# Single changes in a helical minibinder against an Acinetobacter glutathione S-transferase

The target is a glutathione S-transferase family protein from Acinetobacter, possibly one domain of it: QKQQFKPTKPQDLQQYIYWMHYAEGSLMPLLVMTLVMNNVNKHVPWLIQPVAKKITEGVKANFVRPRMKDHISFLENYLAEHEYFAGDFSFADIQMSFPLEALQSRLQGKYPNIQAFLHRIQQRPAFQKAKQKGMGSNERNCADI

The starting design is a 75-residue minibinder: NKIKKIIKLLKILILMIKRYKKSEKLFKEIRKIDKKKKNPEEKLEIILKKTKDKSKTTKSLRKEFKKFLRELIKD

Computed backbone of the complex, before any changes:
């Protein structure tokens, strides 16, 4: 891994580990659940699509969206006081950027600190390299979520 | 064919619910520790212990997620 993007101070390293797991454990699963629900609707026969749509919309409305709203509000407040997630720019910011970019179209200008964070990291060469090599077109793949 | 895809989607859903609930438990415990502990090195030791083997799981999950996304885009 990139050692220059992993903090060494105990406080920053604690935050680094926190946000690395937060991205993969608290945000990404909710996004994948949404994607799964949308793809169920794509693959059911047209005759039962209205029933499938009610079920999948129920899961999204009652499980996914309330939890995502709580997470987004928490992150917006955190980024009001922090330029990056774990002190200086680190791989934790790259990890958090994946779910946040996937949500960006749904934020619609309501969460300026998250938007500003994404703009800040998108200017960095290290982020551009990680995006180019790590996942291909993350924005396009997640835009359908 | 379509039945196979729906079964794969349900397996992924179950995995994601499991992962999310595990994460909820972890962060609930971390927040309790943050309220009670003042020492950053002590907090670091605790979070490392609780997350010790999850970095390997995270890499595996990321690979499966990319594979899943590729299959879904390939209509």
């Amino acid at each position: 891994q990139k050692q220059q993007f992993k903090p060494t101070k105990p406080q920053d390293l604690q935050q680094y580990i926190y946000w690395m797991h937060y991205a993969e454990g608290s945000l990404m699963p909710l996004l994948v659940m949404t994607l799964v629900m949308n793809n169920v609707n794509k693959h059911v026969p047209w005759l039962i699509q209205p029933v499938a749509k009610k079920i999948t919309e129920g899961v999204k409305a009652n499980f996914v969206r309330p939890r995502m709203k709580d997470h987004i509000s928490f992150l917006e407040n955190y980024l009001a006081e922090h330029e990056y997630f774990a002190g200086d720019f680190s791989f934790a910011d790259i990890q958090m950027s994946f779910p946040l970019e996937a949500l960006q179209s749904r934020l619609q200008g309501k969460y300026p600190n998250i938007q500003a964070f994404l703009h800040r990291i998108q200017q960095r060469p290290a982020f551009q390299k990680a995006k180019q090599k790590g996942m291909g077109s993350n924005e396009r793949n997640c835009a359908d979520i | 064919n379509k039945i196979k895809k729906i079964i794969k989607l349900l397996k992924i859903l179950i995995l994601m619910i499991k992962r999310y609930k595990k994460s909820e438990k972890l962060f609930k415990e971390i927040r309790k520790i943050d309220k009670k502990k003042k020492n950053p090195e002590e907090k670091l030791e605790i979070i490392l212990k609780k997350t010790k083997d999850k970095s390997k799981t995270t890499k595996s999950l990321r690979k499966e997620f990319k594979k899943f996304l590729r299959e879904l885009i390939k209509d």

The site is largely helical. It runs from target Pro10 and Gln14, past Tyr18 and His21, along a nonpolar stretch from Met28 to Val40, and on to His43 and Val44. The binder lays two helices across it. All structures and outcomes here are computed, and none is a laboratory measurement. Each candidate carries one change to the working design, the best so far, and is compared with it.

1. Introduced into the working design, p.Ile30Met produces no net change in predicted binding. Isoleucine in the first helix rests against target Tyr18. The longer methionine keeps this contact and also reaches target Ile17, but to no evident benefit, so Ile30 stays.

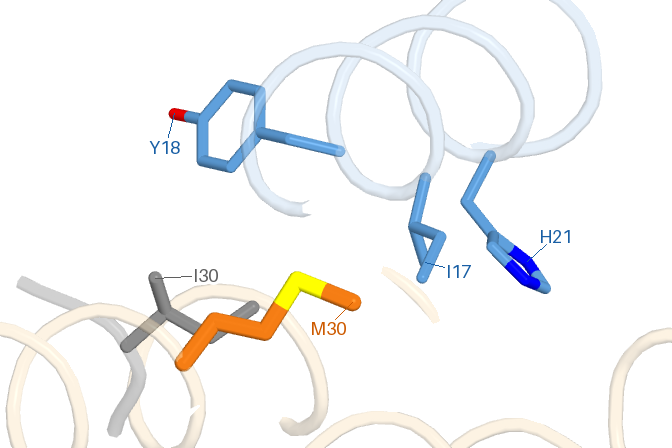
The p.Ile30Met change beside target Ile17, Tyr18 and His21, with the old side chain gray, the new one orange and target residues blue. The close-ups each come from a single predicted structure, whose polar contacts are dashed; the description keeps to bonds found in a majority of the models.

2. The predicted outcome of p.Phe27Leu for engagement of the target is an improvement. Phenylalanine lies against target Tyr18, His21 and Tyr22, whereas leucine touches only the tyrosines. Binder Leu26 now meets target His21, binder Arg31 meets target Tyr18, and binder Asp34 hydrogen-bonds to target Gln14. The smaller side chain may let this part of the first helix settle closer. This candidate becomes the working design.

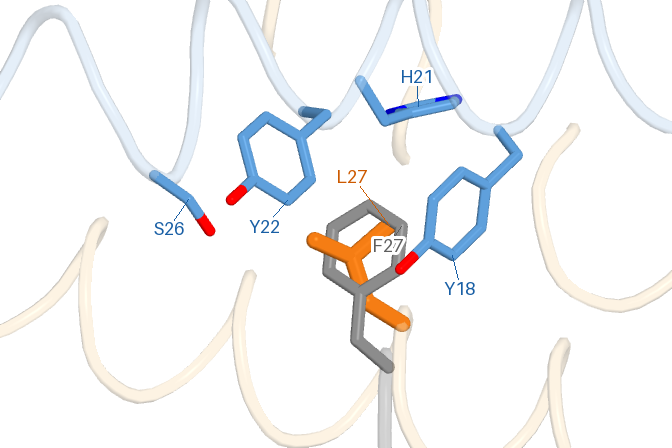
The p.Phe27Leu change among target Tyr18, His21, Tyr22 and Ser26.

3. With p.Ile6Arg, the binder is predicted to bind less tightly. Isoleucine, near the start of the first helix, sits against target His43 and Val44. Arginine instead hydrogen-bonds to the backbone of target His43 and touches target Pro45, while binder Lys5 loses its contact with that histidine. The new bond apparently does not repay the lost nonpolar packing, and Ile6 is retained.

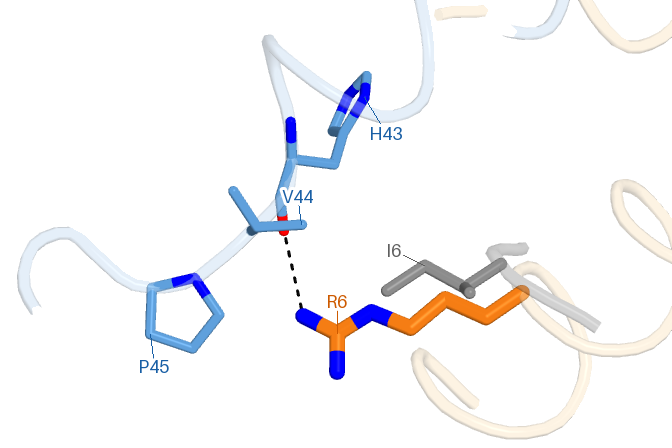
The p.Ile6Arg change near target His43, Val44 and Pro45.

4. In the working design, p.Met16Thr produces a loss in predicted binding. Both side chains touch target Pro29, Val32 and Met33, so the partners at this position do not explain the result. Threonine is polar and β-branched, which may suit neither the first helix nor the greasy surface facing it. The change is discarded.

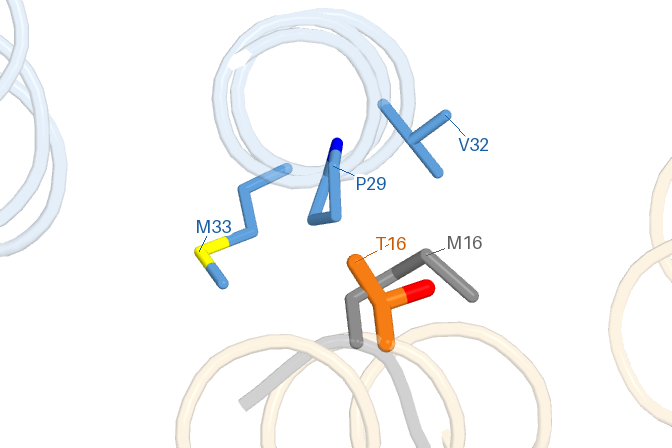
The p.Met16Thr change facing target Pro29, Val32 and Met33.

5. The outcome of p.Thr58His is no appreciable change in modelled engagement. Threonine in the second helix only grazes target His21 and Glu24. Histidine lies more fully against the glutamate, but binder Leu69 and Leu72 lose contacts farther along the helix, perhaps offsetting this. Thr58 remains.

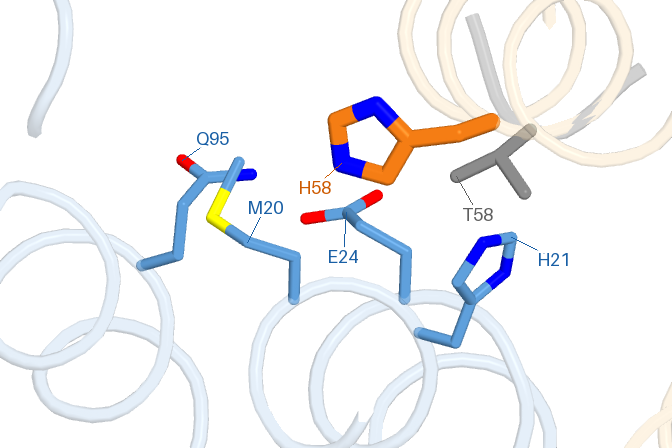
The p.Thr58His change near target Met20, His21, Glu24 and Gln95.

6. With p.Leu44Phe, the binder appears in the prediction to hold the target less tightly. Leucine, early in the second helix, touches target Pro10 and Leu13. Phenylalanine exchanges the proline for target Ile17, which binder Leu48 no longer reaches. The ring seems to displace a neighbour rather than fill empty space, and Leu44 is kept.

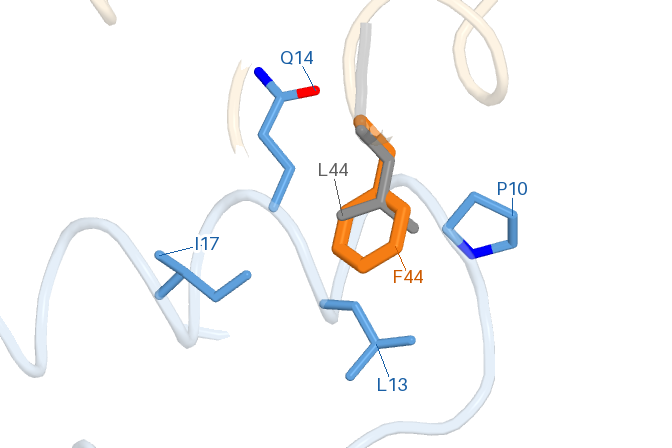
The p.Leu44Phe change beside target Pro10, Leu13, Gln14 and Ile17.

7. Introduced into the working design, p.Ile47Asn lowers predicted binding. Isoleucine in the second helix covers target Gln14 and Ile17, whereas asparagine merely brushes the glutamine. Binder Lys43 picks up target Gln14, but a short polar amide is probably a poor replacement for hydrocarbon beside target Ile17. Ile47 stays.

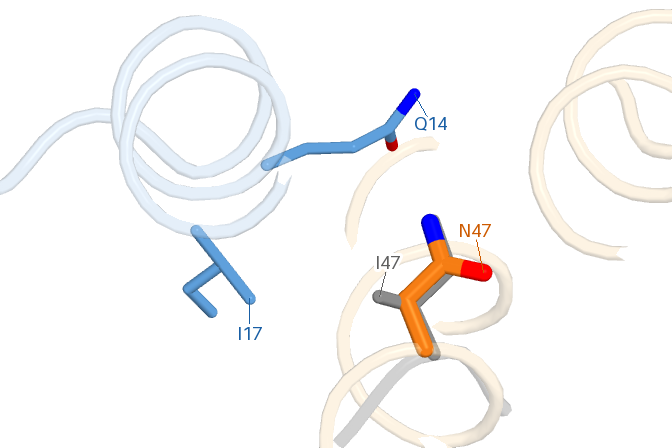
The p.Ile47Asn change opposite target Gln14 and Ile17.

8. The predicted outcome of p.Glu24Pro is a large loss of engagement. Binder Glu24 hydrogen-bonds to target Ser26, but the proline variant cannot be placed reliably on the target, so its contacts are unknown. Proline lacks the backbone amide hydrogen that a helix relies on, and distortion of the first helix is the likely cause. The change is rejected.

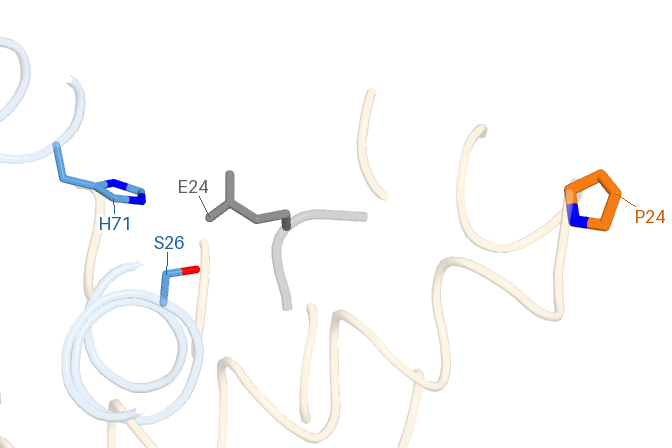
The p.Glu24Pro variant laid onto the earlier design's pose, with target Ser26 and His71.

9. With p.Met16Ala, the binder is expected to bind about as tightly. Alanine keeps target Pro29 and Met33 but falls short of Val32, and binder Tyr20 and Leu61 gain contact with that proline. Since the smaller, helix-favoring alanine is tolerated, the penalty for threonine more plausibly reflects branching or polarity than lost bulk. Met16 remains in the working design.

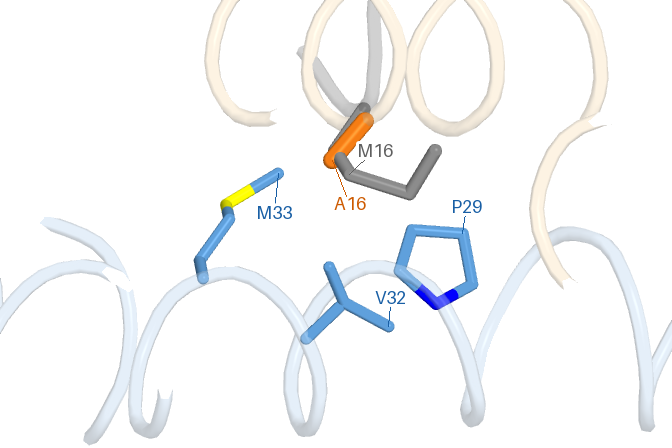
The p.Met16Ala change facing target Pro29, Val32 and Met33.

10. In the working design, p.Lys5Glu produces no net change in computed binding. Both residues lean against target His43 at the edge of the site. Tolerance of the reversed charge suggests that this contact depends little on electrostatics. Lys5 is retained.

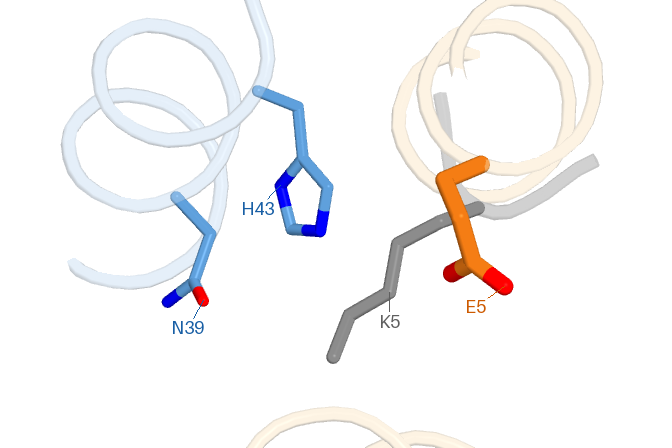
The p.Lys5Glu change near target Asn39 and His43.

11. The outcome of p.Glu41Ser for predicted engagement is essentially no change. Glutamate at the start of the second helix touches target Pro10, which the shorter serine scarcely reaches. This peripheral contact seems to contribute little, and the change is not adopted.

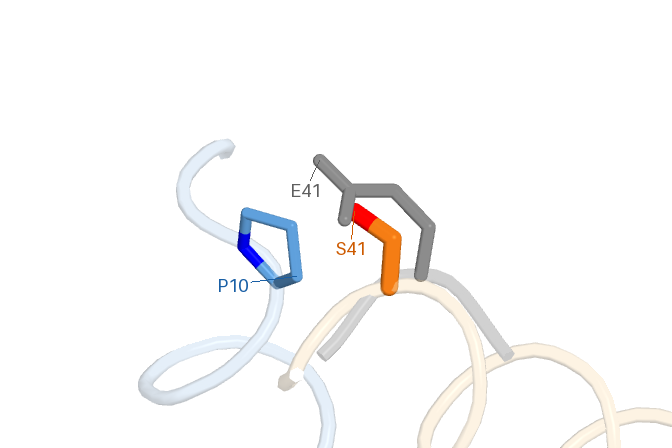
The p.Glu41Ser change beside target Pro10.

12. With p.Arg62Lys, the binder appears just as tightly bound in the prediction. Arginine in the second helix forms a salt bridge with target Glu24. Lysine loses the bridge but still touches that residue and also reaches target Glu139. A positive charge between these acidic groups may be sufficient, although no uncharged residue is tested. Arg62 stays.

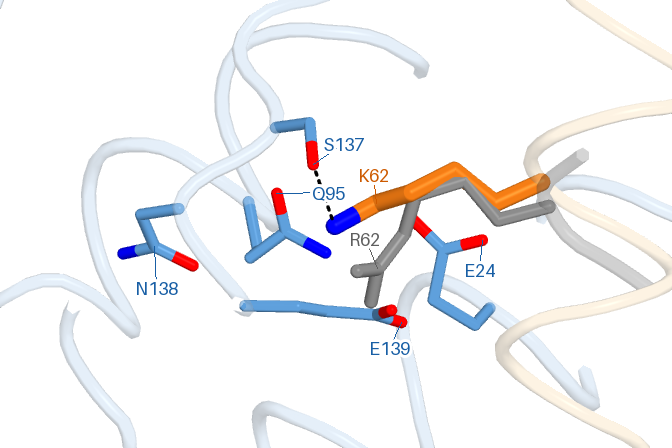
The p.Arg62Lys change among target Glu24, Gln95, Ser137, Asn138 and Glu139.

13. Introduced into the working design, p.Ile73Lys leaves predicted binding about level. Isoleucine near the binder's C terminus touches target Asn141, while lysine only skims target Asn138. This polar margin probably offers little reward for a hydrophobic side chain. The working design keeps Ile73.

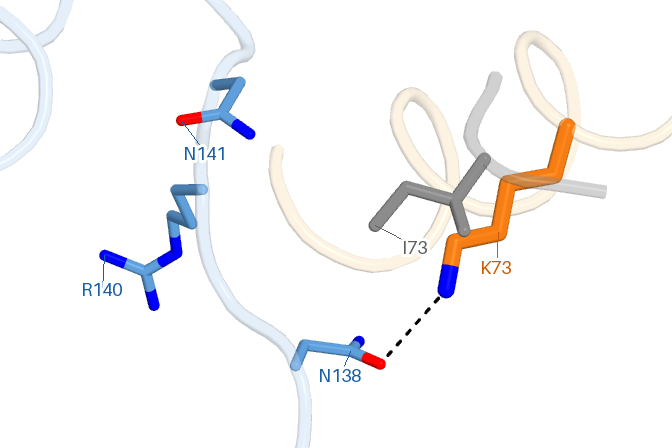
The p.Ile73Lys change near target Asn138, Arg140 and Asn141.

14. The computed outcome of p.Ile6Glu is a loss of engagement. Where isoleucine rests on target His43 and Val44, glutamate makes only glancing contact with these and Val40. Binder Leu13 also loses target Met37. With either charge disfavored here, the position most likely needs a nonpolar side chain, and Ile6 is kept.

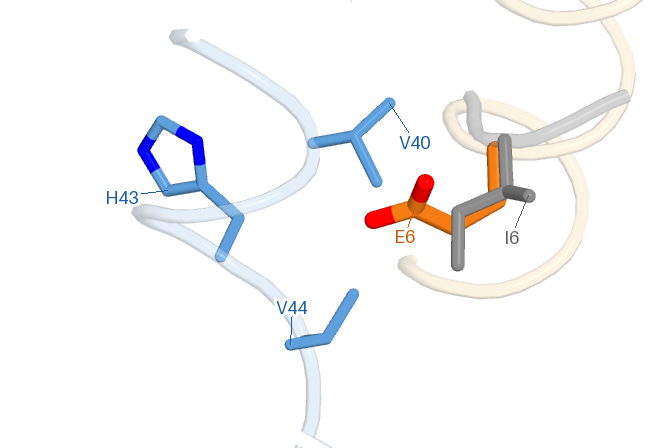
The p.Ile6Glu change beside target Val40, His43 and Val44.

15. With p.Asp34Tyr, the binder is modelled to bind about as tightly. Aspartate, late in the first helix, hydrogen-bonds to target Gln14. Tyrosine bonds to that residue's backbone and spreads over target Gln15 and Tyr18. The broader contact brings no clear advantage, for reasons the structure leaves open, and Asp34 remains.

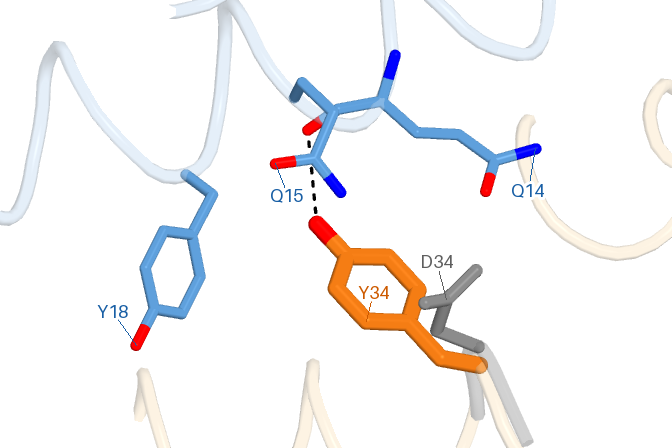
The p.Asp34Tyr change against target Gln14, Gln15 and Tyr18.

16. In the working design, p.Glu41Tyr produces no net change in expected binding. Tyrosine touches target Pro10 as glutamate does and finds no further partner. Together with the serine result, this suggests a position largely indifferent to size and charge. Glu41 is retained.

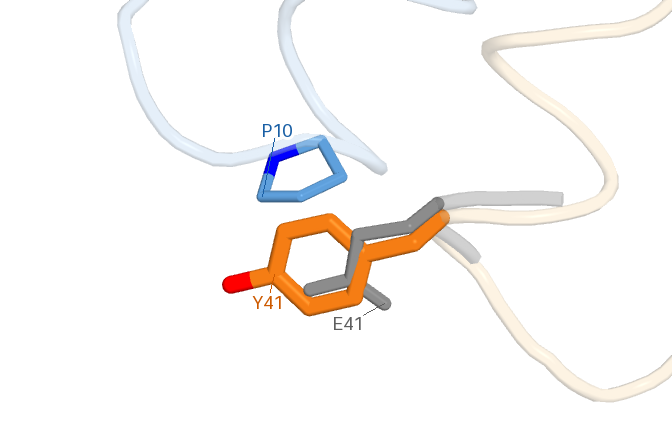
The p.Glu41Tyr change beside target Pro10.

17. The predicted outcome of p.Ile73Glu is no appreciable change. Glutamate gives up the isoleucine's contact with target Asn141 and finds no lasting replacement. As lysine is also tolerated, this position appears to carry little of the interface. The change is set aside.

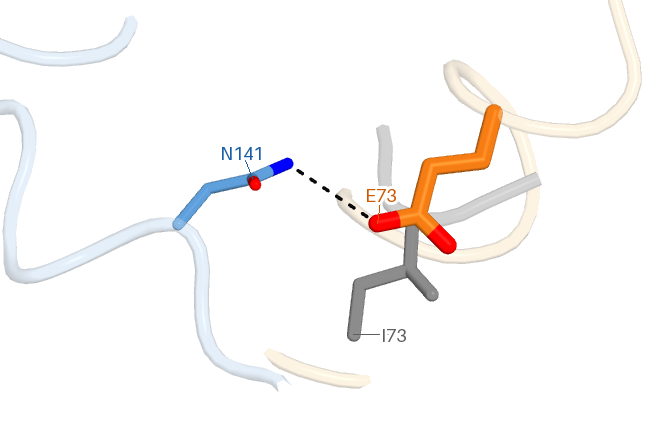
The p.Ile73Glu change near target Asn141, with the old binder laid onto the new pose.

18. With p.Phe65Leu, the binder is predicted to bind about as tightly. Phenylalanine in the second helix lies against target Met28 and Val32, whereas leucine makes no persistent contact with the target. The contacts do not explain why this costs so little. Phe65 stays.

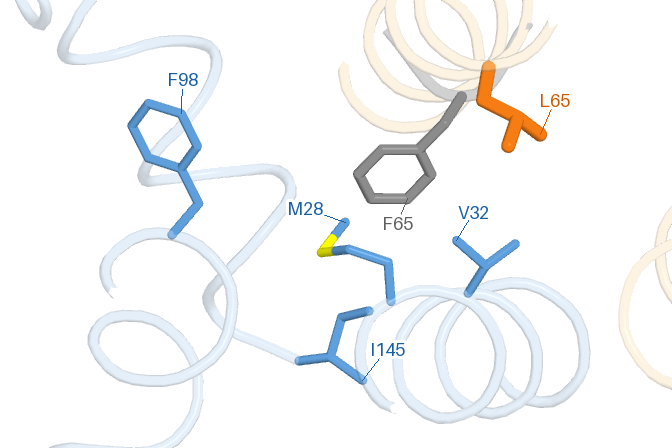
The p.Phe65Leu change near target Met28, Val32, Phe98 and Ile145.

19. Introduced into the working design, p.Leu69Ile produces a gain in predicted binding. Leucine, late in the second helix, touches target Phe98 and Cys142, contacts that often lapse in other candidates. Isoleucine keeps Phe98 and exchanges the cysteine for target Val32 and Leu35, suggesting that its branched shape fits this hydrophobic patch better. Binder Ile6, Leu27 and Arg62 gain target Val40, His21 and Met28, respectively. Binder Ser23 and Glu24 lose their hydrogen bonds around target Ser26, which therefore seem dispensable. The change is carried forward.

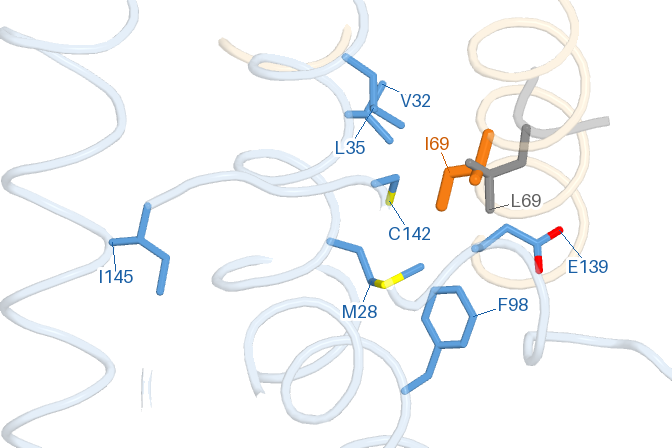
The p.Leu69Ile change among target Met28, Val32, Leu35, Phe98, Glu139, Cys142 and Ile145.

The best design overall is p.Phe27Leu + p.Leu69Ile, which has a confidently modelled interface and is predicted to bind far better than the starting design: NKIKKIIKLLKILILMIKRYKKSEKLLKEIRKIDKKKKNPEEKLEIILKKTKDKSKTTKSLRKEFKKFIRELIKD

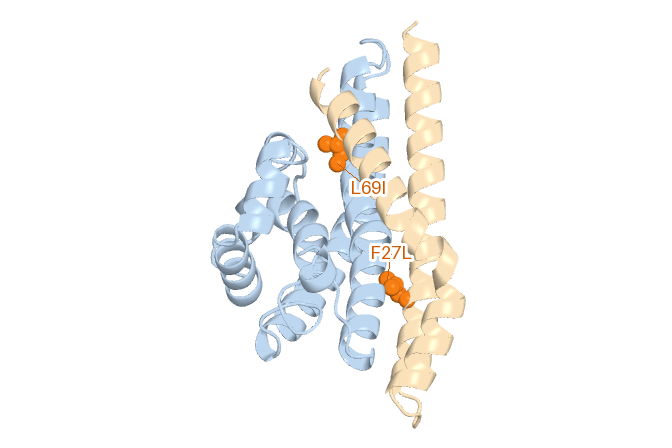
The final complex, with the target pale blue, the binder pale orange and the side chains that differ from the start as orange spheres.

Against this target, the predictions favor well-fitted aliphatic side chains along both binder helices. The supported choices are Ile6 by target Val40 and His43, Leu27 against target Tyr18, His21 and Tyr22, Leu44 and Ile47 over the target surface from Pro10 to Ile17, and Ile69 against target Val32, Leu35 and Phe98. Binder position 16 accepts methionine or alanine, and position 62 either arginine or lysine beside target Glu24. Binder Leu9, Ile12, Leu13 and Ile17 cover the target's nonpolar stretch, and binder Tyr20 hydrogen-bonds to target His71, but their importance is untested. Binder positions 5, 30, 34, 41, 58, 65 and 73 tolerate the changes tried without gain. The predictions disfavor charge at binder position 6, threonine at 16, phenylalanine at 27 or 44, asparagine at 47 and, most strongly, proline at 24.